# Shaping a nanobody against a Neisseriales ferredoxin-type protein

The surface covered by our nanobody was a patch of strands, a bit of helix and an adjoining loop. It belongs to a 2Fe-2S ferredoxin-type domain-containing protein from Neisseriales. Every structure and outcome here reflects how a prediction model saw the interface, with nothing measured at the bench.

The target sequence: MNATPPSLSLRVTFRGTDYVGDADPDKSILENIEEMLLPIPSSCRRGLCGSCRVQLASGELHPQKHVLEKGHVLSCSSLLLGDAHVIIPD

The starting nanobody: QVQLVESGGGLVQAGGSLRLSCTASGYTSAINIMAWYRQAPGKERELVAAINRRGNKVYADSVKGRFTISRDNTKNTVSLQMDSLKPEDTAVYYCNASLNERPFIPGGNFWGQGTQVTVSS

The two are predicted to dock like this:
């Protein structure tokens, strides 16, 4: 009885619809969302401007110094620790 | 300047499979995204799956694990393998080609005429 470890997955809510894709834990949430072909603003890409903000609905992320508020994270400076669900703000 | 021809729709019983195909012609070198959307009567058109030239993919949660999008850049063809079909998948499926780097951008989109998929219980 052999099981392949599950790949990481990222669920992204955009305009009320959920989209799912495989995720790379070595890339930022922003990079993963861009590879899922979803629109996400990113001006500085370094966690300085706040434009890459997403809401963390579930899952655990590697904390970054630029986490702005409870329930929201900067996708450009956050990494997946496991499966996660984020919401792109309207 | 880009024309899309869809095929593969039809009637199938729940649990069955269909494979949709769409071939682009014309100025195909500019196409970045190829995608499948669907629209059921009385509902808004929704993205089912998209794929770019490099093979990055996105799926709606409702079809993940059951549908597989693939692309043949040599033939400018996008396909949607639809397995484990449910009555809720009944819709007109539209092929989309976009000049943009990502979907949901209003300009630079080309659409097929649509192909009906009907899944009976």
């Amino acid at each position: 009885m052999n099981a392949t470890p599950p790949s990481l997955s990222l669920r992204v809510t955009f305009r009320g619809t959920d989209y799912v894709g495989d995720a790379d834990p070595d890339k930022s949430i922003l990079e993963n969302i861009e590879e899922m072909l979803l629109p996400i603003p990113s001006s500085c890409r370094r966690g300085l401007c706040g434009s890459c903000r997403v809401q963390l609905a579930s899952g655990e992320l590697h904390p970054q110094k630029h986490v702005l508020e409870k329930g929201h994270v900067l996708s450009c400076s956050s990494l997946l620790l496991g499966d996660a669900h984020v919401i792109i703000p309207d | 300047q880009v024309q899309l021809v869809e095929s593969g729709g039809g009637l199938v019983q729940a649990g069955g499979s269909l494979r949709l195909s769409c071939t682009a012609s014309g100025y195909t070198s500019a196409i970045n995204i190829m995608a499948w959307y669907r629209q059921a009567p009385g509902k808004e058109r929704e993205l089912v799956a998209a794929i770019n030239r490099r093979g990055n993919k996105v799926y709606a949660d409702s079809v993940k694990g059951r549908f597989t999008i693939s692309r043949d850049n040599t033939k400018n063809t996008v396909s949607l393998q639809m397995d484990s079909l449910k009555p809720e998948d009944t819709a007109v499926y539209y092929c989309n080609a976009s000049l943009n780097e990502r979907p949901f951008i209003p300009g630079g989109n080309f659409w097929g005429q649509g192909t009906q998929v009907t899944v009976s219980s």

Numbering runs sequentially along each chain rather than by an antibody scheme. Each design was made from, and compared with, the best so far, which we will call the parent sequence.

## V58I, E101S and P103L

The binder's Val58, in CDR2, rested on target Tyr19, Met36 and Leu37. In CDR3, Glu101 grazed that leucine and Pro103 lay against it. Together, the mutations were predicted to boost binding, and all were carried forward.

Ile58 traded target Leu37 for Leu38, and binder Phe104 lost target Pro39. Leu103 kept the packing on Leu37 and added a backbone hydrogen bond to it. Proline lacks an amide hydrogen, so replacing it may have allowed that bond.

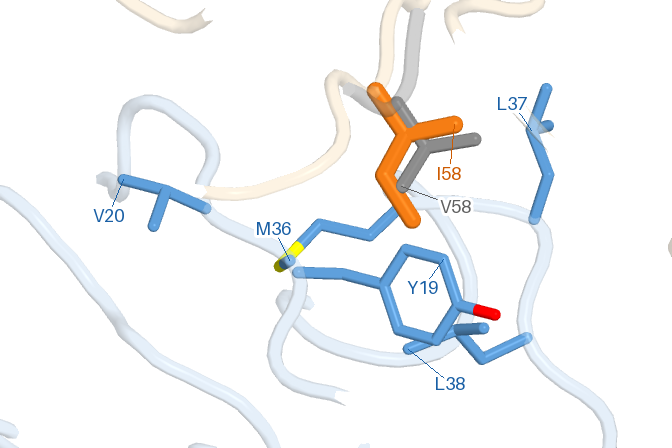
V58I, with the old side chain gray, the new one orange, and target Tyr19, Met36, Leu37 and Leu38 blue. Each close-up shows one of several predicted models, with close polar atoms joined by dashes; some don't hold up in repeat predictions, and the text doesn't count them.

## N52R, I58F and F104M

In CDR2, Asn52 leaned on target Leu37, and Ile58 on Tyr19, Met36 and Leu38. Phe104 of CDR3 met target Phe14, Tyr19 and Leu38. This design was predicted to diminish binding sharply. It could not be placed reliably, perhaps because two bulkier residues crowded CDR2.

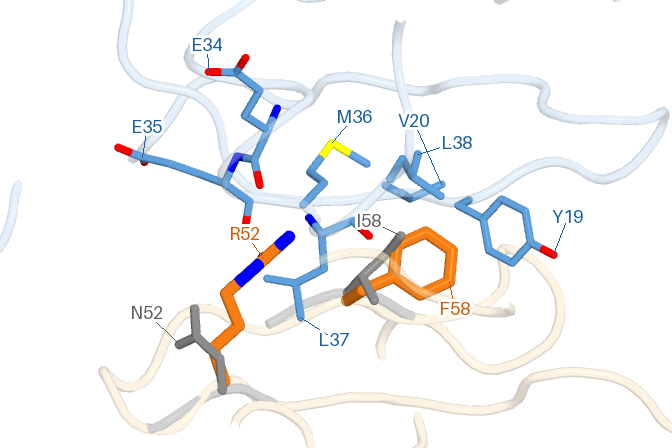
I58F and N52R overlaid on the parent's pose, near target Tyr19, Met36 and Leu37.

## I33L, L103Y and F104G

Ile33 of CDR1 and Leu103 both held target Leu37, while Phe104 sat against the target's aromatic pair, Phe14 and Tyr19. Predicted binding fell steeply, and no dependable pose emerged. Glycine would leave the aromatic pair uncovered, though any of the three could have contributed.

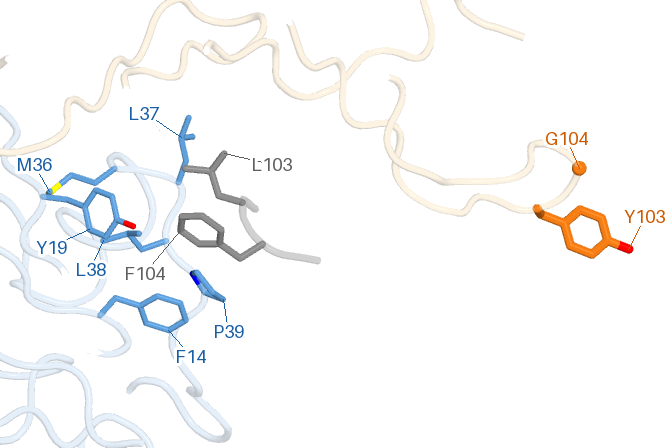
F104G and L103Y overlaid on the parent's pose, near target Phe14, Tyr19 and Leu37.

## I51L, L103D and F104A

Ile51 of CDR2 only brushed target Leu37, which Leu103 gripped, and Phe104 covered the aromatic pair. The model expected greatly diminished binding and settled on no clear arrangement. A charge and a tiny side chain probably suited this greasy patch poorly.

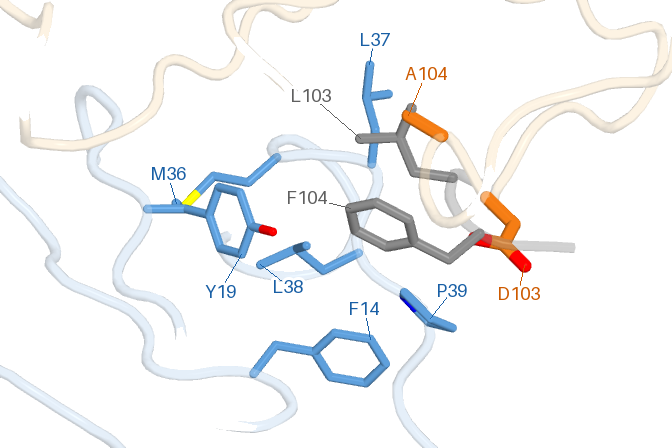
F104A and L103D overlaid on the parent's pose, near target Phe14, Tyr19 and Leu37.

## N52Y, L103V and F104L

Here the binder's Asn52 and Leu103, both against target Leu37, changed along with Phe104 on the aromatic pair. Binding was predicted to diminish markedly, and the pose became uncertain. Keeping both CDR3 residues hydrophobic was apparently not enough in this combination.

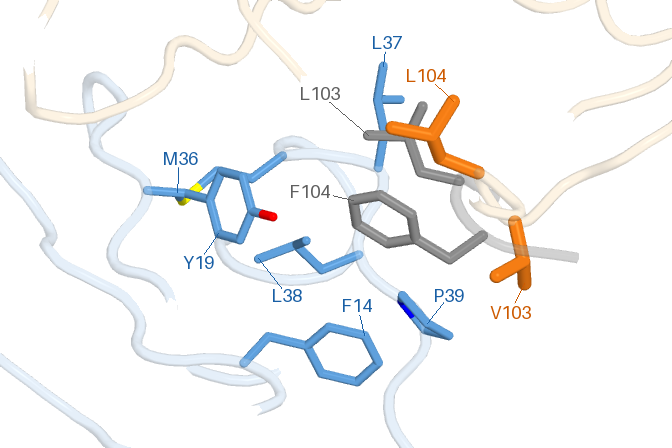
F104L and L103V overlaid on the parent's pose, near target Phe14, Tyr19 and Leu37.

## I33V, I58E and S101T

Binder Ile33 pressed on target Leu37 and Ser101 skimmed it, while Ile58 met Tyr19, Met36 and Leu38. The prediction was a large loss of binding, without a trustworthy pose. Burying glutamate among nonpolar side chains is a plausible cause.

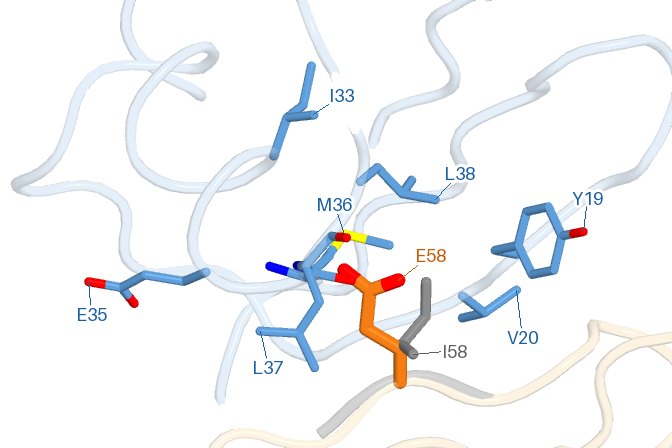
I58E overlaid on the parent's pose, near target Tyr19, Met36 and Leu38.

## I51V

Binder Ile51 lay just within reach of target Leu37. Shortening it left predicted binding about the same, so the parent sequence stayed. Valine made the same glancing contact, suggesting that the extra carbon mattered little.

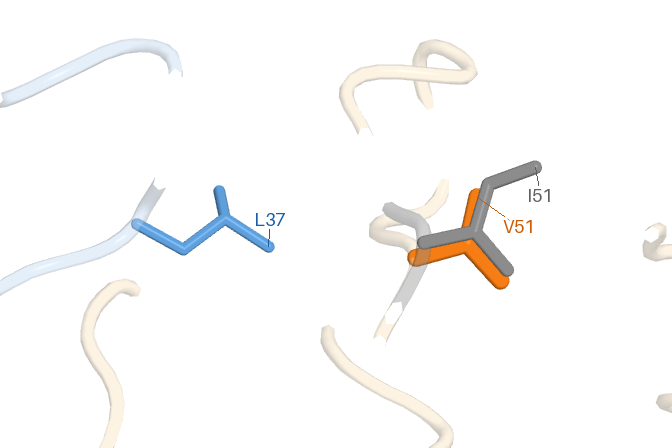
I51V beside target Leu37.

## F104V

Binder Phe104, against target Phe14, Tyr19 and Leu38, now changed alone. Valine was predicted to diminish binding severely, and the model found no convincing placement. A short, branched side chain presumably could not span what the ring had covered.

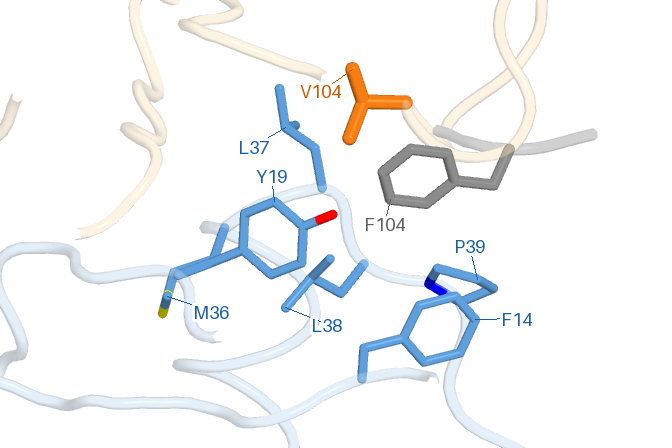
F104V overlaid on the parent's pose, near target Phe14, Tyr19 and Leu38.

## I58V

Binder Ile58, touching target Tyr19, Met36 and Leu38, went back to valine. The reversal was predicted to boost binding and gave us a new parent sequence.

Val58 kept Tyr19 and Met36 but released Leu38, and binder Arg102 lost target Pro39. These lost contacts do not explain the gain. It does suggest, however, that the earlier improvement came from E101S, P103L or both.

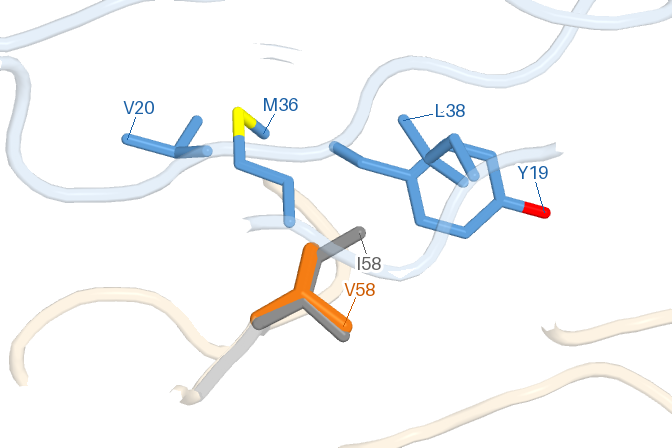
I58V beside target Tyr19, Met36 and Leu38.

## F104S

In this parent sequence, Phe104 lay on target Phe14, Tyr19 and Pro39. With serine, expected binding diminished greatly. Ser104 held no stable contact, and although binder Ile105 picked up Phe14, that apparently could not replace the ring.

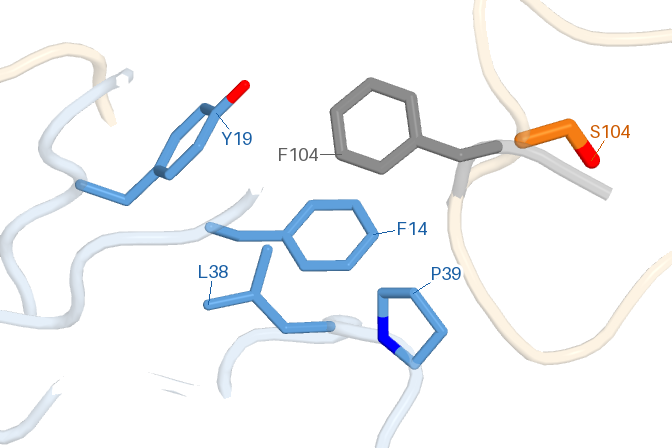
F104S beside target Phe14, Tyr19 and Pro39.

## I33P, L103Y and F104L

Binder Ile33 and Leu103 shared target Leu37, and Phe104 covered the aromatic pair and Pro39. These mutations were predicted to diminish binding heavily, leaving the pose unresolved. Proline may have strained CDR1 while the other two disturbed CDR3 packing.

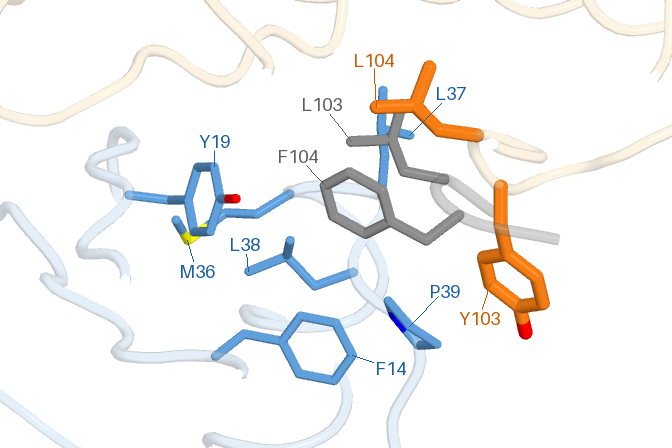
L103Y and F104L overlaid on the parent's pose, near target Phe14, Tyr19 and Leu37.

## N56Q

Asn56 of CDR2 rested against Glu35 on the target's helix. Computed binding hardly moved, and the mutation was not kept. Glutamine touched the same glutamate, so either amide seemed to fit.

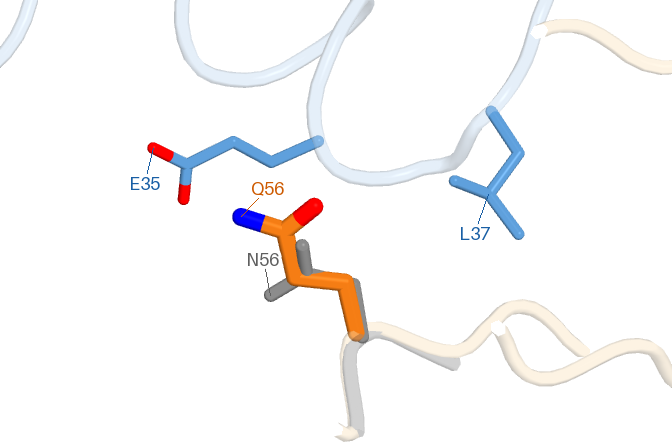
N56Q beside target Glu35 and Leu37.

## I33R, I51L and V58I

Binder Ile33 contacted target Leu37, Ile51 grazed it, and Val58 sat on Tyr19 and Met36. Modelled binding dropped a long way, with no credible pose. Isoleucine at 58 had already compared poorly with valine, and a long, charged arginine beside Leu37 may have added to the cost.

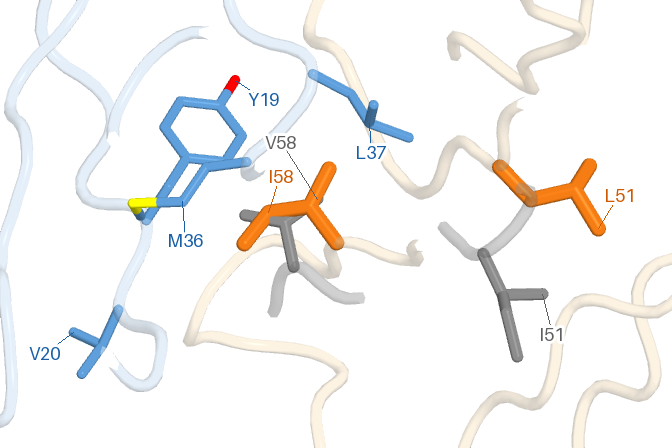
V58I and I51L with target Tyr19, Met36 and Leu37.

## N52L, R102L and F104Y

Binder Asn52 and Arg102 both touched target Leu37, with the arginine also forming a salt bridge to Glu34. Phe104 occupied its hydrophobic patch. The design was predicted to diminish binding strongly. With no reliable structure, we can only suspect the lost polar groups or tyrosine's added hydroxyl.

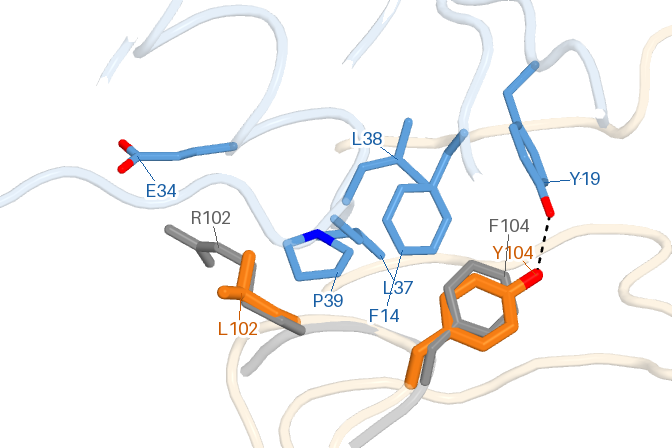
F104Y and R102L with target Phe14, Tyr19, Glu34 and Leu37.

## F104L

Leucine alone now replaced the binder's ring on target Phe14, Tyr19 and Pro39. The model predicted far weaker binding. Leu104 found no lasting contact, and binder Arg102 came near the like charge of target Arg45. The patch seemed to need a broad, flat ring as well as hydrophobicity.

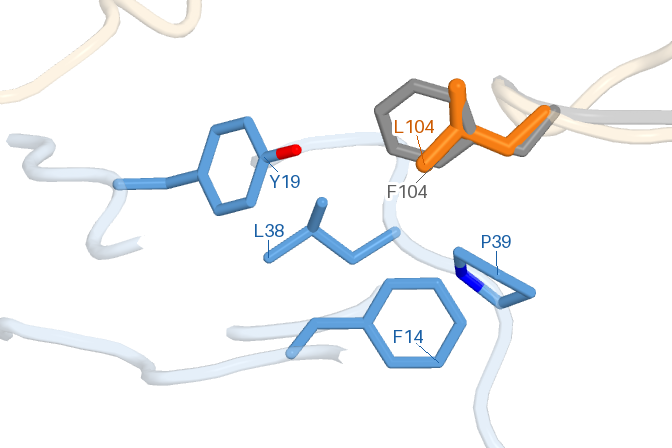
F104L beside target Phe14, Tyr19 and Pro39.

## I33A, K57P and R102T

Binder Ile33 lay on target Leu37, and Lys57 of CDR2 skimmed Gly21, Glu35 and Met36. Binder Arg102 touched Leu37 and paired with Glu34. This trio was predicted to boost binding, and the design became the parent sequence.

Ala33 still reached Leu37, Pro57 only brushed Gly21, and Thr102 gave up the salt bridge and settled on target Leu38 and Pro39. Target Glu35 gained side-chain and backbone hydrogen bonds with binder Asn52, plus a salt bridge with binder Arg54, while Val58 lost target Tyr19. Smaller side chains may have let CDR2 reseat against the helix, but no single mutation can take the credit.

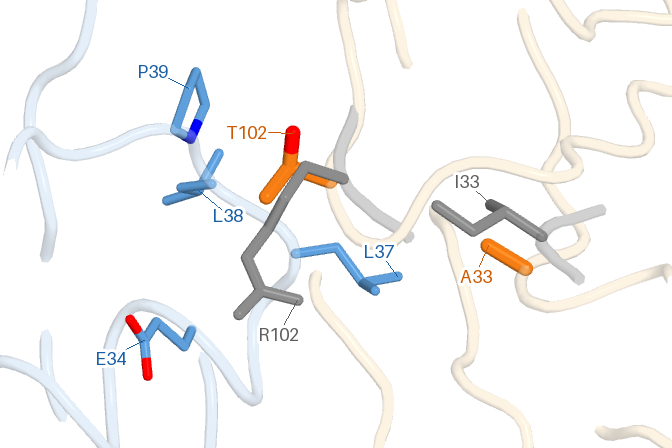
R102T and I33A beside target Glu34, Leu37, Leu38 and Pro39.

## A33Y, S101K and F104Y

Binder Ala33 met target Leu37, Ser101 scarcely reached it, and Phe104 remained on Phe14, Tyr19 and Pro39. Enlarging all three was predicted to diminish binding drastically. No clear pose survived, possibly because of crowding.

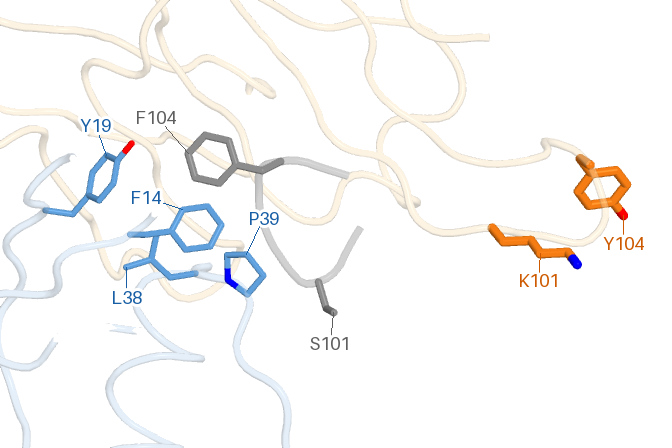
F104Y and S101K with target Phe14, Tyr19 and Pro39.

## N52Y, Y59V and L103M

Binder Asn52 hydrogen-bonded to target Glu35, while Tyr59 of CDR2 and Leu103 made backbone bonds to target Val20 and Leu37, respectively. Predicted binding was much diminished, and the placement was doubtful. Backbone bonds can outlast a side-chain swap, so tyrosine at 52 is a reasonable but unproven suspect.

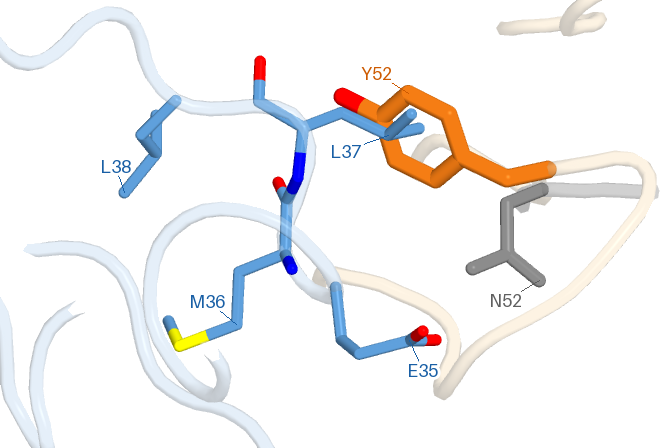
N52Y overlaid on the parent's pose, near target Glu35 and Leu37.

## T102I

Binder Thr102 lay against target Leu38 and Pro39. Isoleucine was predicted to leave binding essentially unchanged and was not adopted. It only grazed those two and Leu37, suggesting that close packing here was dispensable.

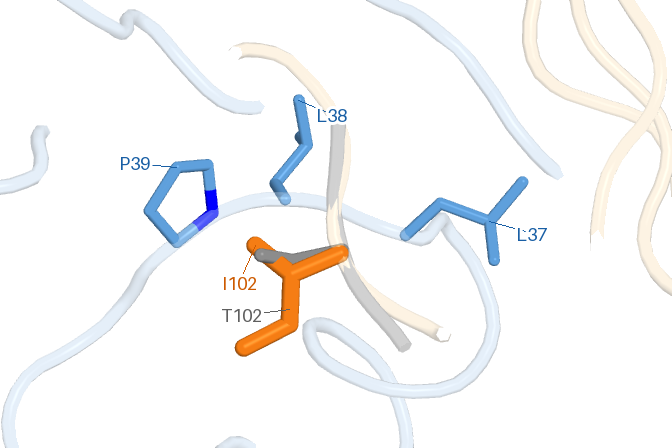
T102I beside target Leu37, Leu38 and Pro39.

## What the target wants

The best design came from the I33A, K57P and R102T step and also carried E101S and P103L. It was predicted to bind far better than the starting nanobody, with moderate confidence in the modelled interface.

Its sequence: QVQLVESGGGLVQAGGSLRLSCTASGYTSAINAMAWYRQAPGKERELVAAINRRGNPVYADSVKGRFTISRDNTKNTVSLQMDSLKPEDTAVYYCNASLNSTLFIPGGNFWGQGTQVTVSS

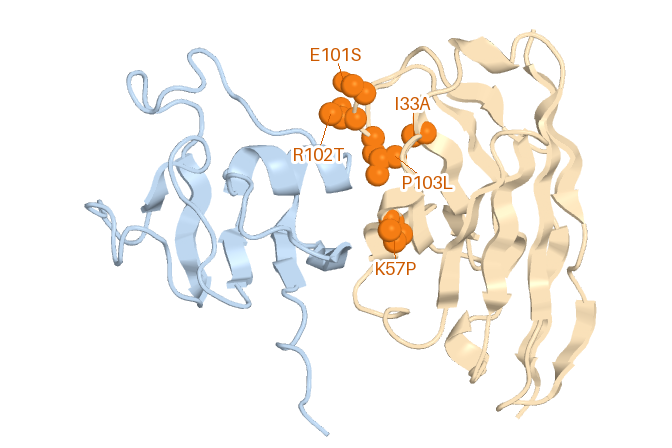
The final complex, with the target pale blue, the binder pale orange and the side chains that differ from the start as orange spheres.

Above all, the predictions favored phenylalanine at binder position 104, against target Phe14, Tyr19 and Pro39. Valine, serine and leucine each sharply diminished predicted binding on their own. Around target Leu37, the favored design had a small Ala33 and a backbone-bonded Leu103, though neither was tested alone. At binder position 58, beside target Met36, valine was preferred to isoleucine.

Polar contacts completed the interface. Binder Asn52, Arg54 and Asn56 engaged target Glu35, while Tyr59 and Asp61 made backbone bonds to target Val20 and Asp18, and Asp61 formed a salt bridge with target Arg11. Binder positions 51, 56 and 102 each tolerated a modest swap.

The predictions therefore favored keeping the ring at 104 and the polar partners of Glu35. More tentatively, since those mutations came in groups, they argued against bulk or charge at binder positions 33, 52, 58 and 103.